Interviewer: The target is the riboflavin biosynthesis protein RibT from Sinobaca: MFMKFKPAQRKIAMGLLSYTPEEKSIKLLLETVQKYETESSWELFLWKEKEDIVGVIGIVNETENTVRLQHLCINPSYRGEGLGRKMVEVMQQRLQKNMVPSDAVKSFLESCQQEETQST

The starting design is a 64-residue minibinder: SPMAFLRRWLAADFGEPGREVIEAAEKGDREALSQLDELAKALSDEPPKRVMYELMKKHGYKPQ

Backbone model:
Amino acid sequence: MFMKFKPAQRKIAMGLLSYTPEEKSIKLLLETVQKYETESSWELFLWKEKEDIVGVIGIVNETENTVRLQHLCINPSYRGEGLGRKMVEVMQQRLQKNMVPSDAVKSFLESCQQEETQST
Amino acid sequence: SPMAFLRRWLAADFGEPGREVIEAAEKGDREALSQLDELAKALSDEPPKRVMYELMKKHGYKPQ
């Protein structure tokens, strides 16, 4: 379930964002979190499974009808369970806007959309 | 030891960026020490912050 990012959760958010290839250093992680804290078009949400925060989704509001998916990061222990697709679906329903991926997220989103099935 | 604690804490919470920054900072790299200074200001966890400040002091880096 999604909860809106708050500054008290900065450490957990940085840890999850560090799984993103473009977040290569502590400096870049701090800059990214500061954008989510200070820029009104940048919103970060945490995904909680039971008692654990296991994922983050970051969006940038571009127009009244369009958001950009900037970050989609999942704790490695929870990958392969379709969680990334579920997070995107729930966020799209919540926002009621067109969601476009950034280049950095595109291949991850494609991977989540190609979940294993033997009986499609 | 305090340094072993800080290494584990940075690696556990920040992964490869955490391991890289502490490795460079222990060698006195000024950019790495600057990044630890920024991190210490951004976080509220006092035990790691104290060890970061001691490491900065050891290398003559003055926190902002």

Where do they meet?

Designer: On a mostly helical patch of the target, where nonpolar M14, I26, L29 and L30 lie alongside positively charged R10, K11, K24 and K27. Every structure and binding outcome here is computed, not measured.

Interviewer: Binder loop residue G15 grazes target S18, and L43 rests against target K11. Is the G15→T + L43→W mutant predicted to bind more strongly?

Designer: No, far more weakly, with no reliable bound arrangement. Tryptophan may be too bulky, or threonine may strain the loop.

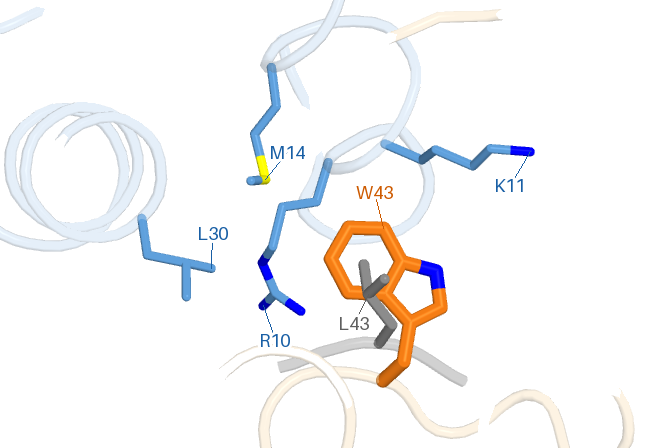
L43→W near target R10, K11, M14 and L30, with the old side chain gray, the new orange and target residues blue. These views use one predicted model apiece and draw its polar contacts as dashes; the text follows the consensus of the predictions, so the two can differ.

Interviewer: Binder F14, in helix 1, touches target K11, M14 and I26; L39, in helix 3, touches target M14, I26 and L30. Would F14→L + L39→E make binding worse or better?

Designer: Far worse in the prediction, which finds no convincing placement. Burying glutamate's charge against nonpolar residues is probably costly, and leucine covers less surface than phenylalanine.

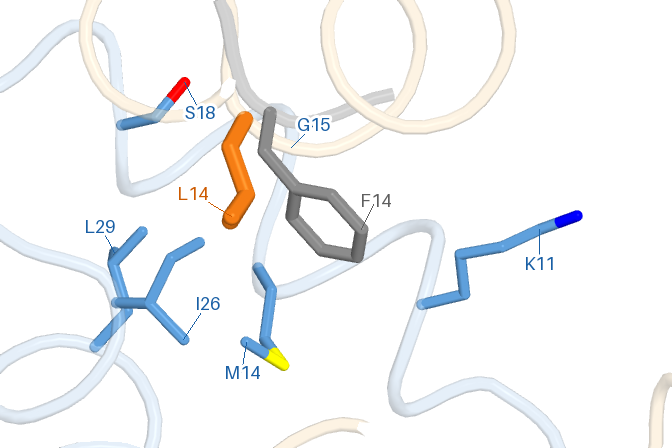
F14→L, overlaid on the earlier pose, with target K11, M14, G15, S18, I26 and L29.

Interviewer: Binder E31, in helix 3, brushes target K27; E54, in helix 4, has no steady partner. Does binding fall after E31→D + E54→M?

Designer: No, it is predicted to rise, making this the baseline for further substitutions. Neither new residue steadily touches the target, so contacts don't explain the gain.

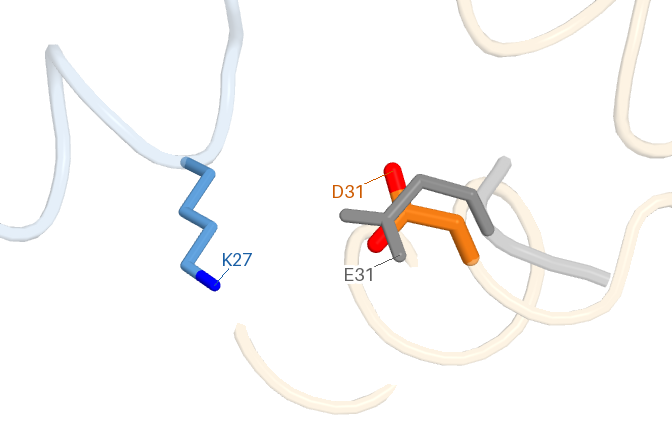
E31→D with target K27.

Interviewer: Binder E20, in helix 2, skims target K24; P48, in helix 4, makes no lasting contact. Does E20→S + P48→A attach better?

Designer: No, it is modelled to attach less well. Neither replacement engages the target; losing a negative charge near its lysine might matter.

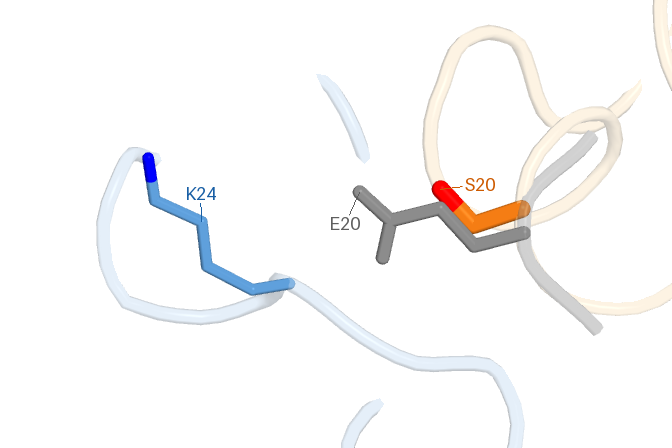
E20→S with target K24.

Interviewer: Binder W9, in helix 1, leans on target K11. Does W9→F + P48→A leave affinity intact?

Designer: Yes, predicted affinity is similar, and the baseline stays. F9 only grazes target K11, while binder D45 gains packing there, perhaps compensating. A48 remains out of contact.

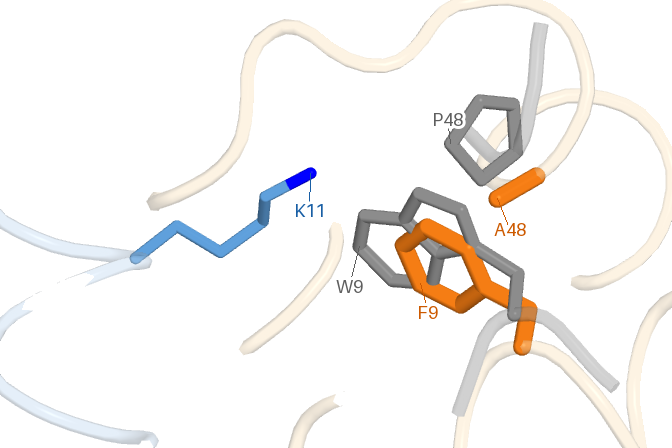
W9→F + P48→A with target K11.

Interviewer: Binder P17, in helix 2, sits against target K24, S25 and L29; A42, in helix 3, makes a backbone hydrogen bond to target R10. Is P17→V + A42→L likely to be stickier?

Designer: No, it is expected to be far less sticky. V17 meets target K24, S25 and I26, and L42 meets target R10 and L30. Binder F14 shifts from target K11 to G15, binder L39 loses target L30, and binder D45 loses its salt bridge to target K11, suggesting the binder is nudged out of place.

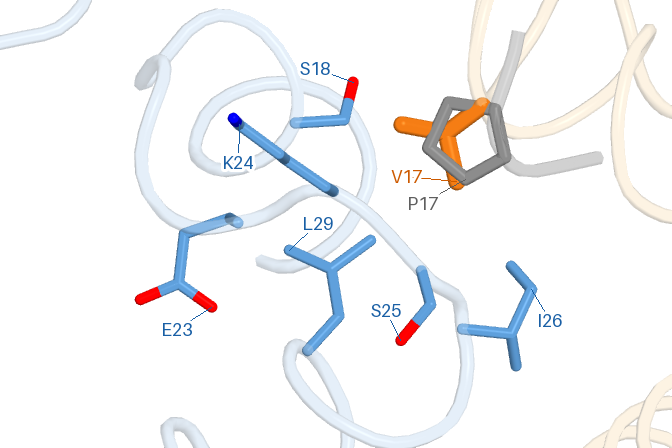
P17→V with target S18, E23, K24, S25, I26 and L29.

Interviewer: Binder E20 borders target K24, and L39 covers the nonpolar patch. Is E20→K + L39→P a stronger binder?

Designer: No, it is predicted to be far weaker, without a dependable pose. Proline probably disrupts helix 3, and lysine may repel target K24.

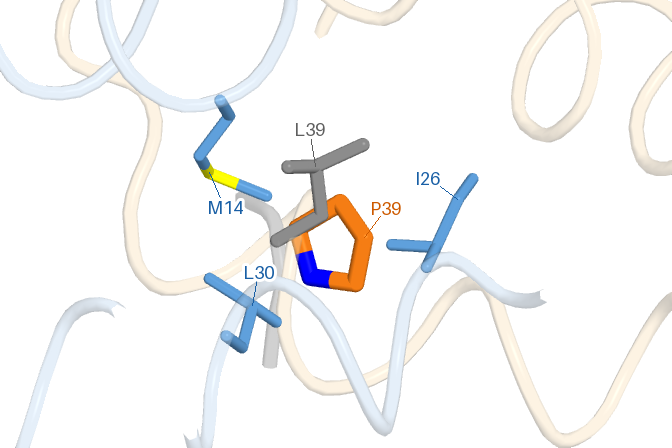
L39→P with target M14, I26 and L30.

Interviewer: Binder F14 and L43 both touch target K11. Would F14→Y + L43→D worsen or improve binding?

Designer: Computed binding worsens. Y14 touches target M14, G15 and I26, while D43 forms a salt bridge with target K11, and binder E38 with target R10. Binder Q35 and E38 replace L39 against target L30, and binder W9's packing and A42's hydrogen bond disappear. The new charge pairs apparently don't repay that rearrangement.

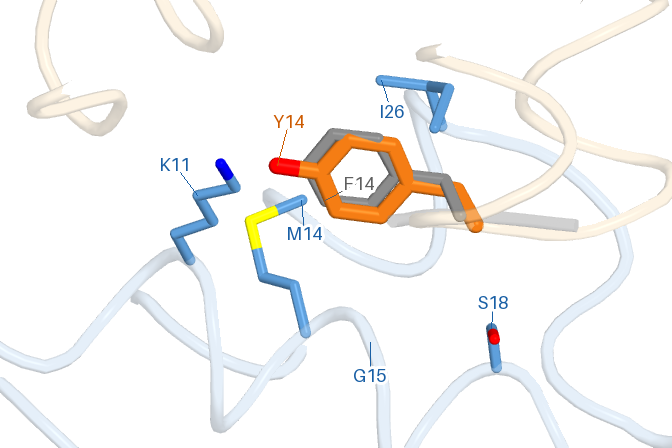
F14→Y with target K11, M14, G15, S18 and I26.

Interviewer: Binder F14 covers target M14 and I26, while P17 reaches target L29. Does binding go down after F14→T + P17→Q?

Designer: Yes, predicted binding falls steeply, and no trustworthy complex emerges. These polar replacements probably cover the greasy surface poorly.

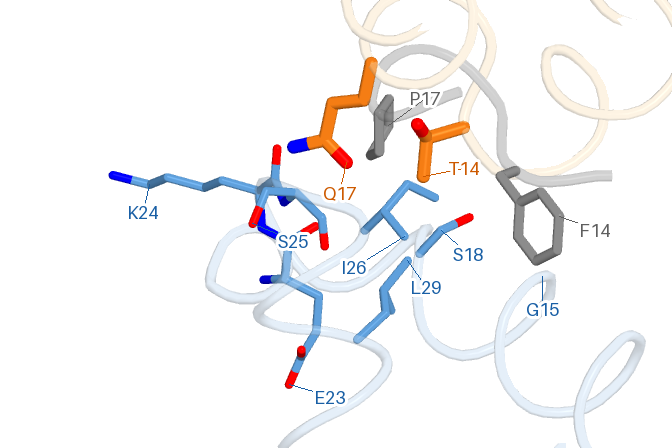
F14→T + P17→Q, overlaid on the earlier pose, with target G15, S18, E23, K24, S25, I26 and L29.

Interviewer: Binder P17 nestles against target K24 and S25, and A42 bonds to target R10. Does P17→W + A42→D attach better?

Designer: No, far less well in the model, with no settled placement. Tryptophan may crowd the target's loop, or aspartate may sit badly near target L30.

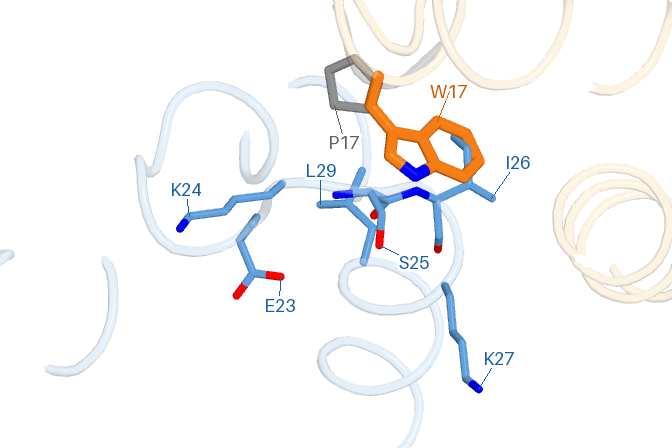
P17→W, overlaid on the earlier pose, with target E23, K24, S25, I26, K27 and L29.

Interviewer: Binder W9 meets target K11, and V21, in helix 2, meets target I26. Does W9→L + V21→I preserve affinity?

Designer: No, predicted affinity drops. I21 still touches target I26, but binder Q35 stops packing there and L9 loses target K11. Leucine may lack an aromatic ring's reach.

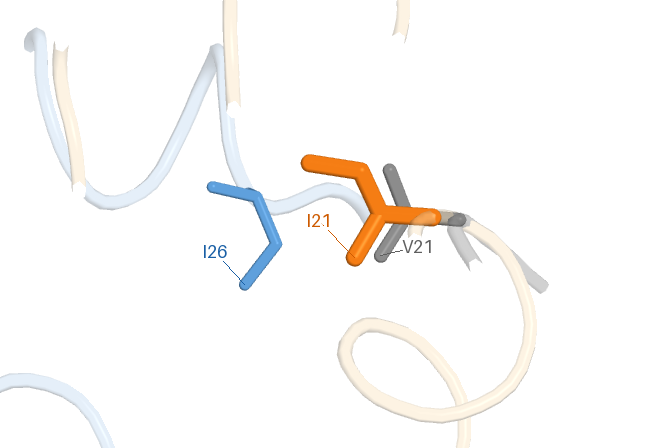
V21→I with target I26.

Interviewer: With binder W9 on target K11 and A42 on target R10, is W9→F + A42→V likely to be stickier?

Designer: No, little change is expected, so the baseline stands. F9 holds target K11. V42 trades the hydrogen bond for packing against target R10 and L30, perhaps offsetting binder L39's lost contact with that leucine.

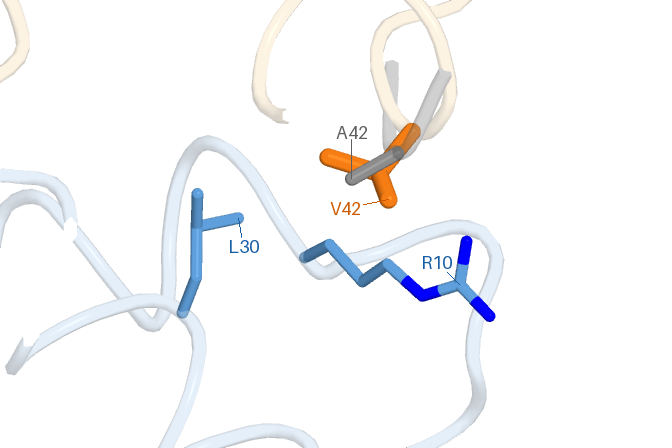
A42→V with target R10 and L30.

Interviewer: Binder F14 and P17 span the target from K11 to L29. Is F14→Q + P17→I stronger?

Designer: No, weaker by prediction. Q14 touches target M14 and I26, and I17 touches target K24, S25 and I26. Binder Q14 and W9 gain backbone hydrogen bonds with target K11, but binder D45 loses its salt bridge. Those bonds may not make up for the missing ring and charge pair.

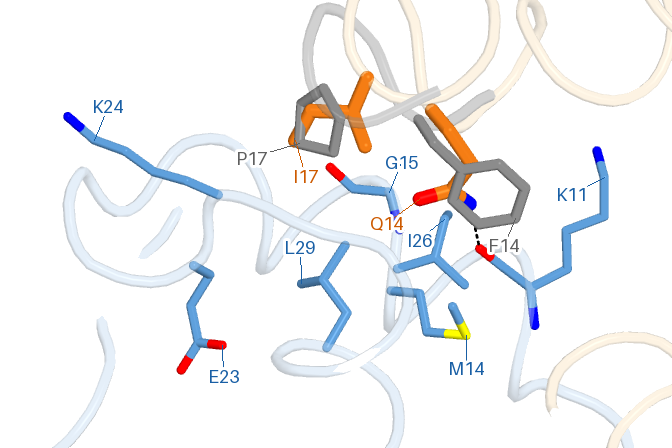
F14→Q + P17→I with target K11, M14, G15, E23, K24, I26 and L29.

Interviewer: In helix 1, binder A12 has no steady partner, while D13 packs against target K11 and forms a salt bridge with it. Would A12→F + D13→N bind worse or better?

Designer: Far better, the prediction says, and this becomes the baseline. N13 keeps the packing without the salt bridge, and F12 makes no lasting target contact. The contacts don't explain the gain, and neither substitution can take sole credit.

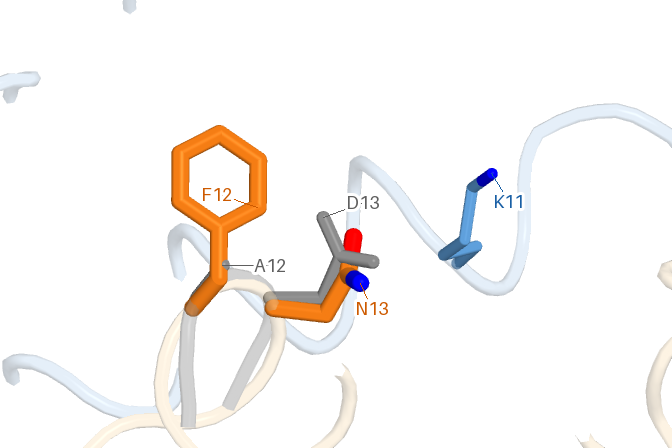
A12→F + D13→N with target K11.

Interviewer: Binder N13 now touches target K11, and M54 lies off the interface. Does binding decline after N13→D + M54→E?

Designer: Yes, computed binding declines sharply, although the salt bridge returns and E54 remains out of contact. Binder F12 seems insufficient alone, but the two reversions' effects can't be separated.

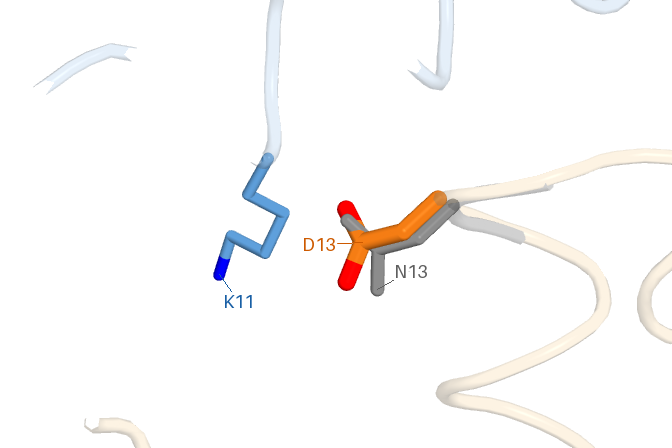
N13→D with target K11.

Interviewer: Binder V21 touches target I26; Q35, in helix 3, lies against target I26 and K27 and hydrogen-bonds to their backbone. Does V21→H + Q35→D attach better?

Designer: No, modelled attachment is far poorer, with no credible pose. Histidine may suit target I26 badly, and aspartate may be too short to replace glutamine.

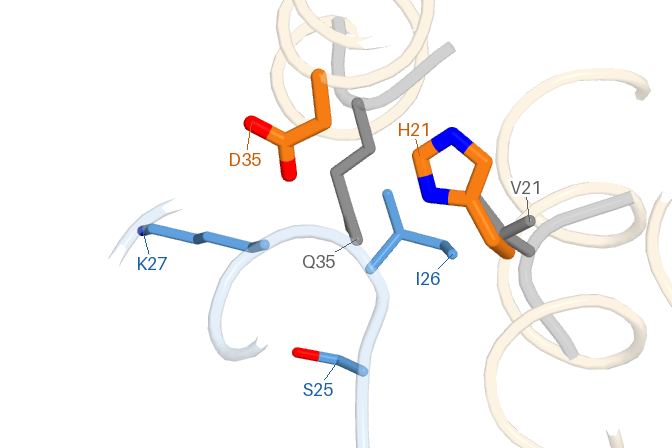
V21→H + Q35→D with target S25, I26 and K27.

Interviewer: Binder E38, in helix 3, just reaches target L30, and L43 flanks target K11. Does affinity survive E38→Y + L43→A?

Designer: No, predicted affinity plunges, and placement becomes uncertain. Alanine probably sacrifices packing, while tyrosine adds bulk and removes a charge near target R10.

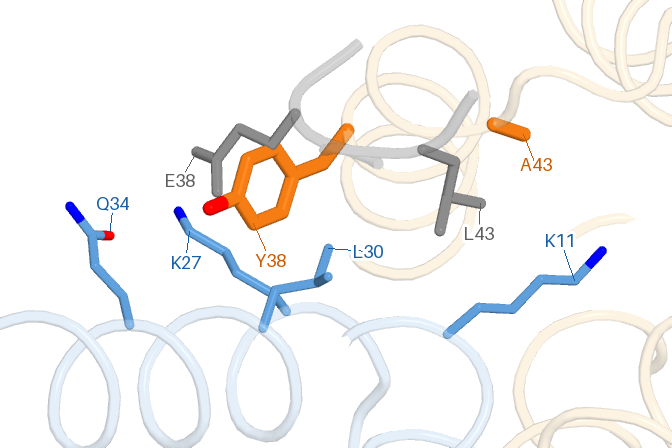
E38→Y + L43→A with target K11, K27, L30 and Q34.

Interviewer: Binder G15 now has no steady contact, while Q35 bonds to the target's backbone. Is G15→N + Q35→E likely to be stickier?

Designer: No, it is expected to match the baseline, which stays. N15 hydrogen-bonds to target S18 and the backbone of target G15, and touches target Y19. E35 keeps its packing but loses the hydrogen bonds, so gains and losses may cancel.

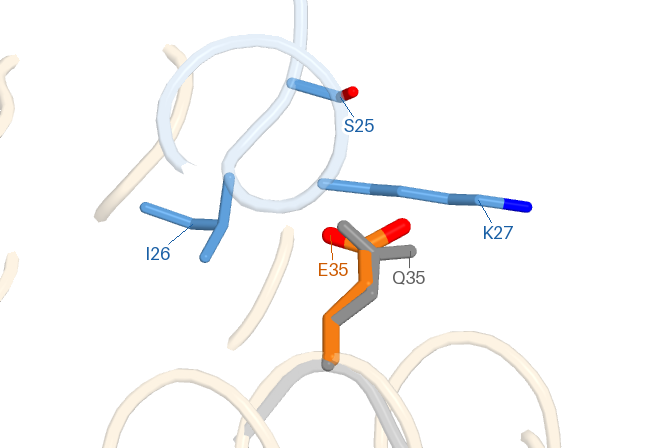
Q35→E with target S25, I26 and K27.

Interviewer: Binder P17 meets target K24, S25 and L29; loop residue D45 packs and pairs with target K11. Is P17→L + D45→E stronger?

Designer: No, it is predicted to bind about as well, and isn't kept. L17 touches target S18, K24 and S25, and E45 retains the salt bridge. Binder L43 gains target R10 as binder F14 loses target K11, plausibly an even trade.

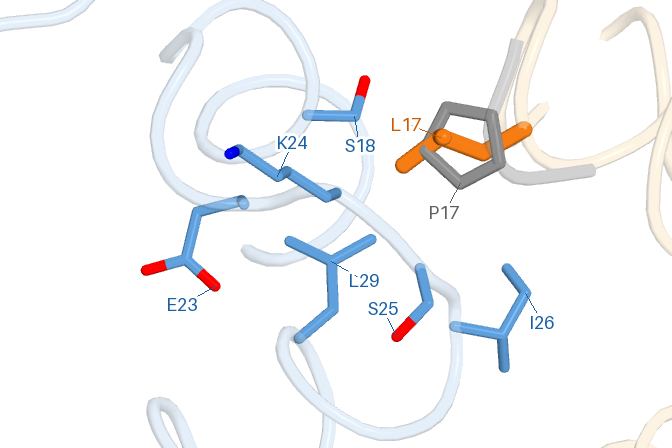
P17→L with target S18, E23, K24, S25, I26 and L29.

Interviewer: Which design comes out best?

Designer: The one carrying A12→F + D13→N + E31→D + E54→M, predicted to bind far better than the start, with a confidently modelled interface: SPMAFLRRWLAFNFGEPGREVIEAAEKGDRDALSQLDELAKALSDEPPKRVMYMLMKKHGYKPQ

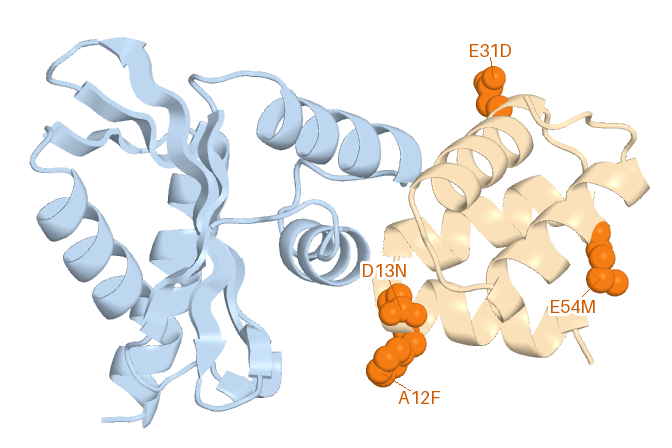
The final complex, with the target pale blue, the binder pale orange and side chains that differ from the start as orange spheres.

Interviewer: What does this target want from a binder?

Designer: The predictions favor nonpolar cover for target M14, I26 and L30, supplied by binder F14, V21 and L39. Around target K11, they favor an aromatic residue at binder position 9, asparagine at 13, leucine at 43 and an acid at 45. Binder Q35 offers an amide to the target's backbone; proline or leucine serves at 17, and alanine or valine at 42. Binder F12, D31 and M54 accompany the gains without steady target contacts.

The predictions disfavor polar or charged replacements on the nonpolar patch, proline at binder position 39, and tryptophan at 17 or 43, and extra salt bridges promise no gain. Because every mutant pairs substitutions, each preference remains an inference.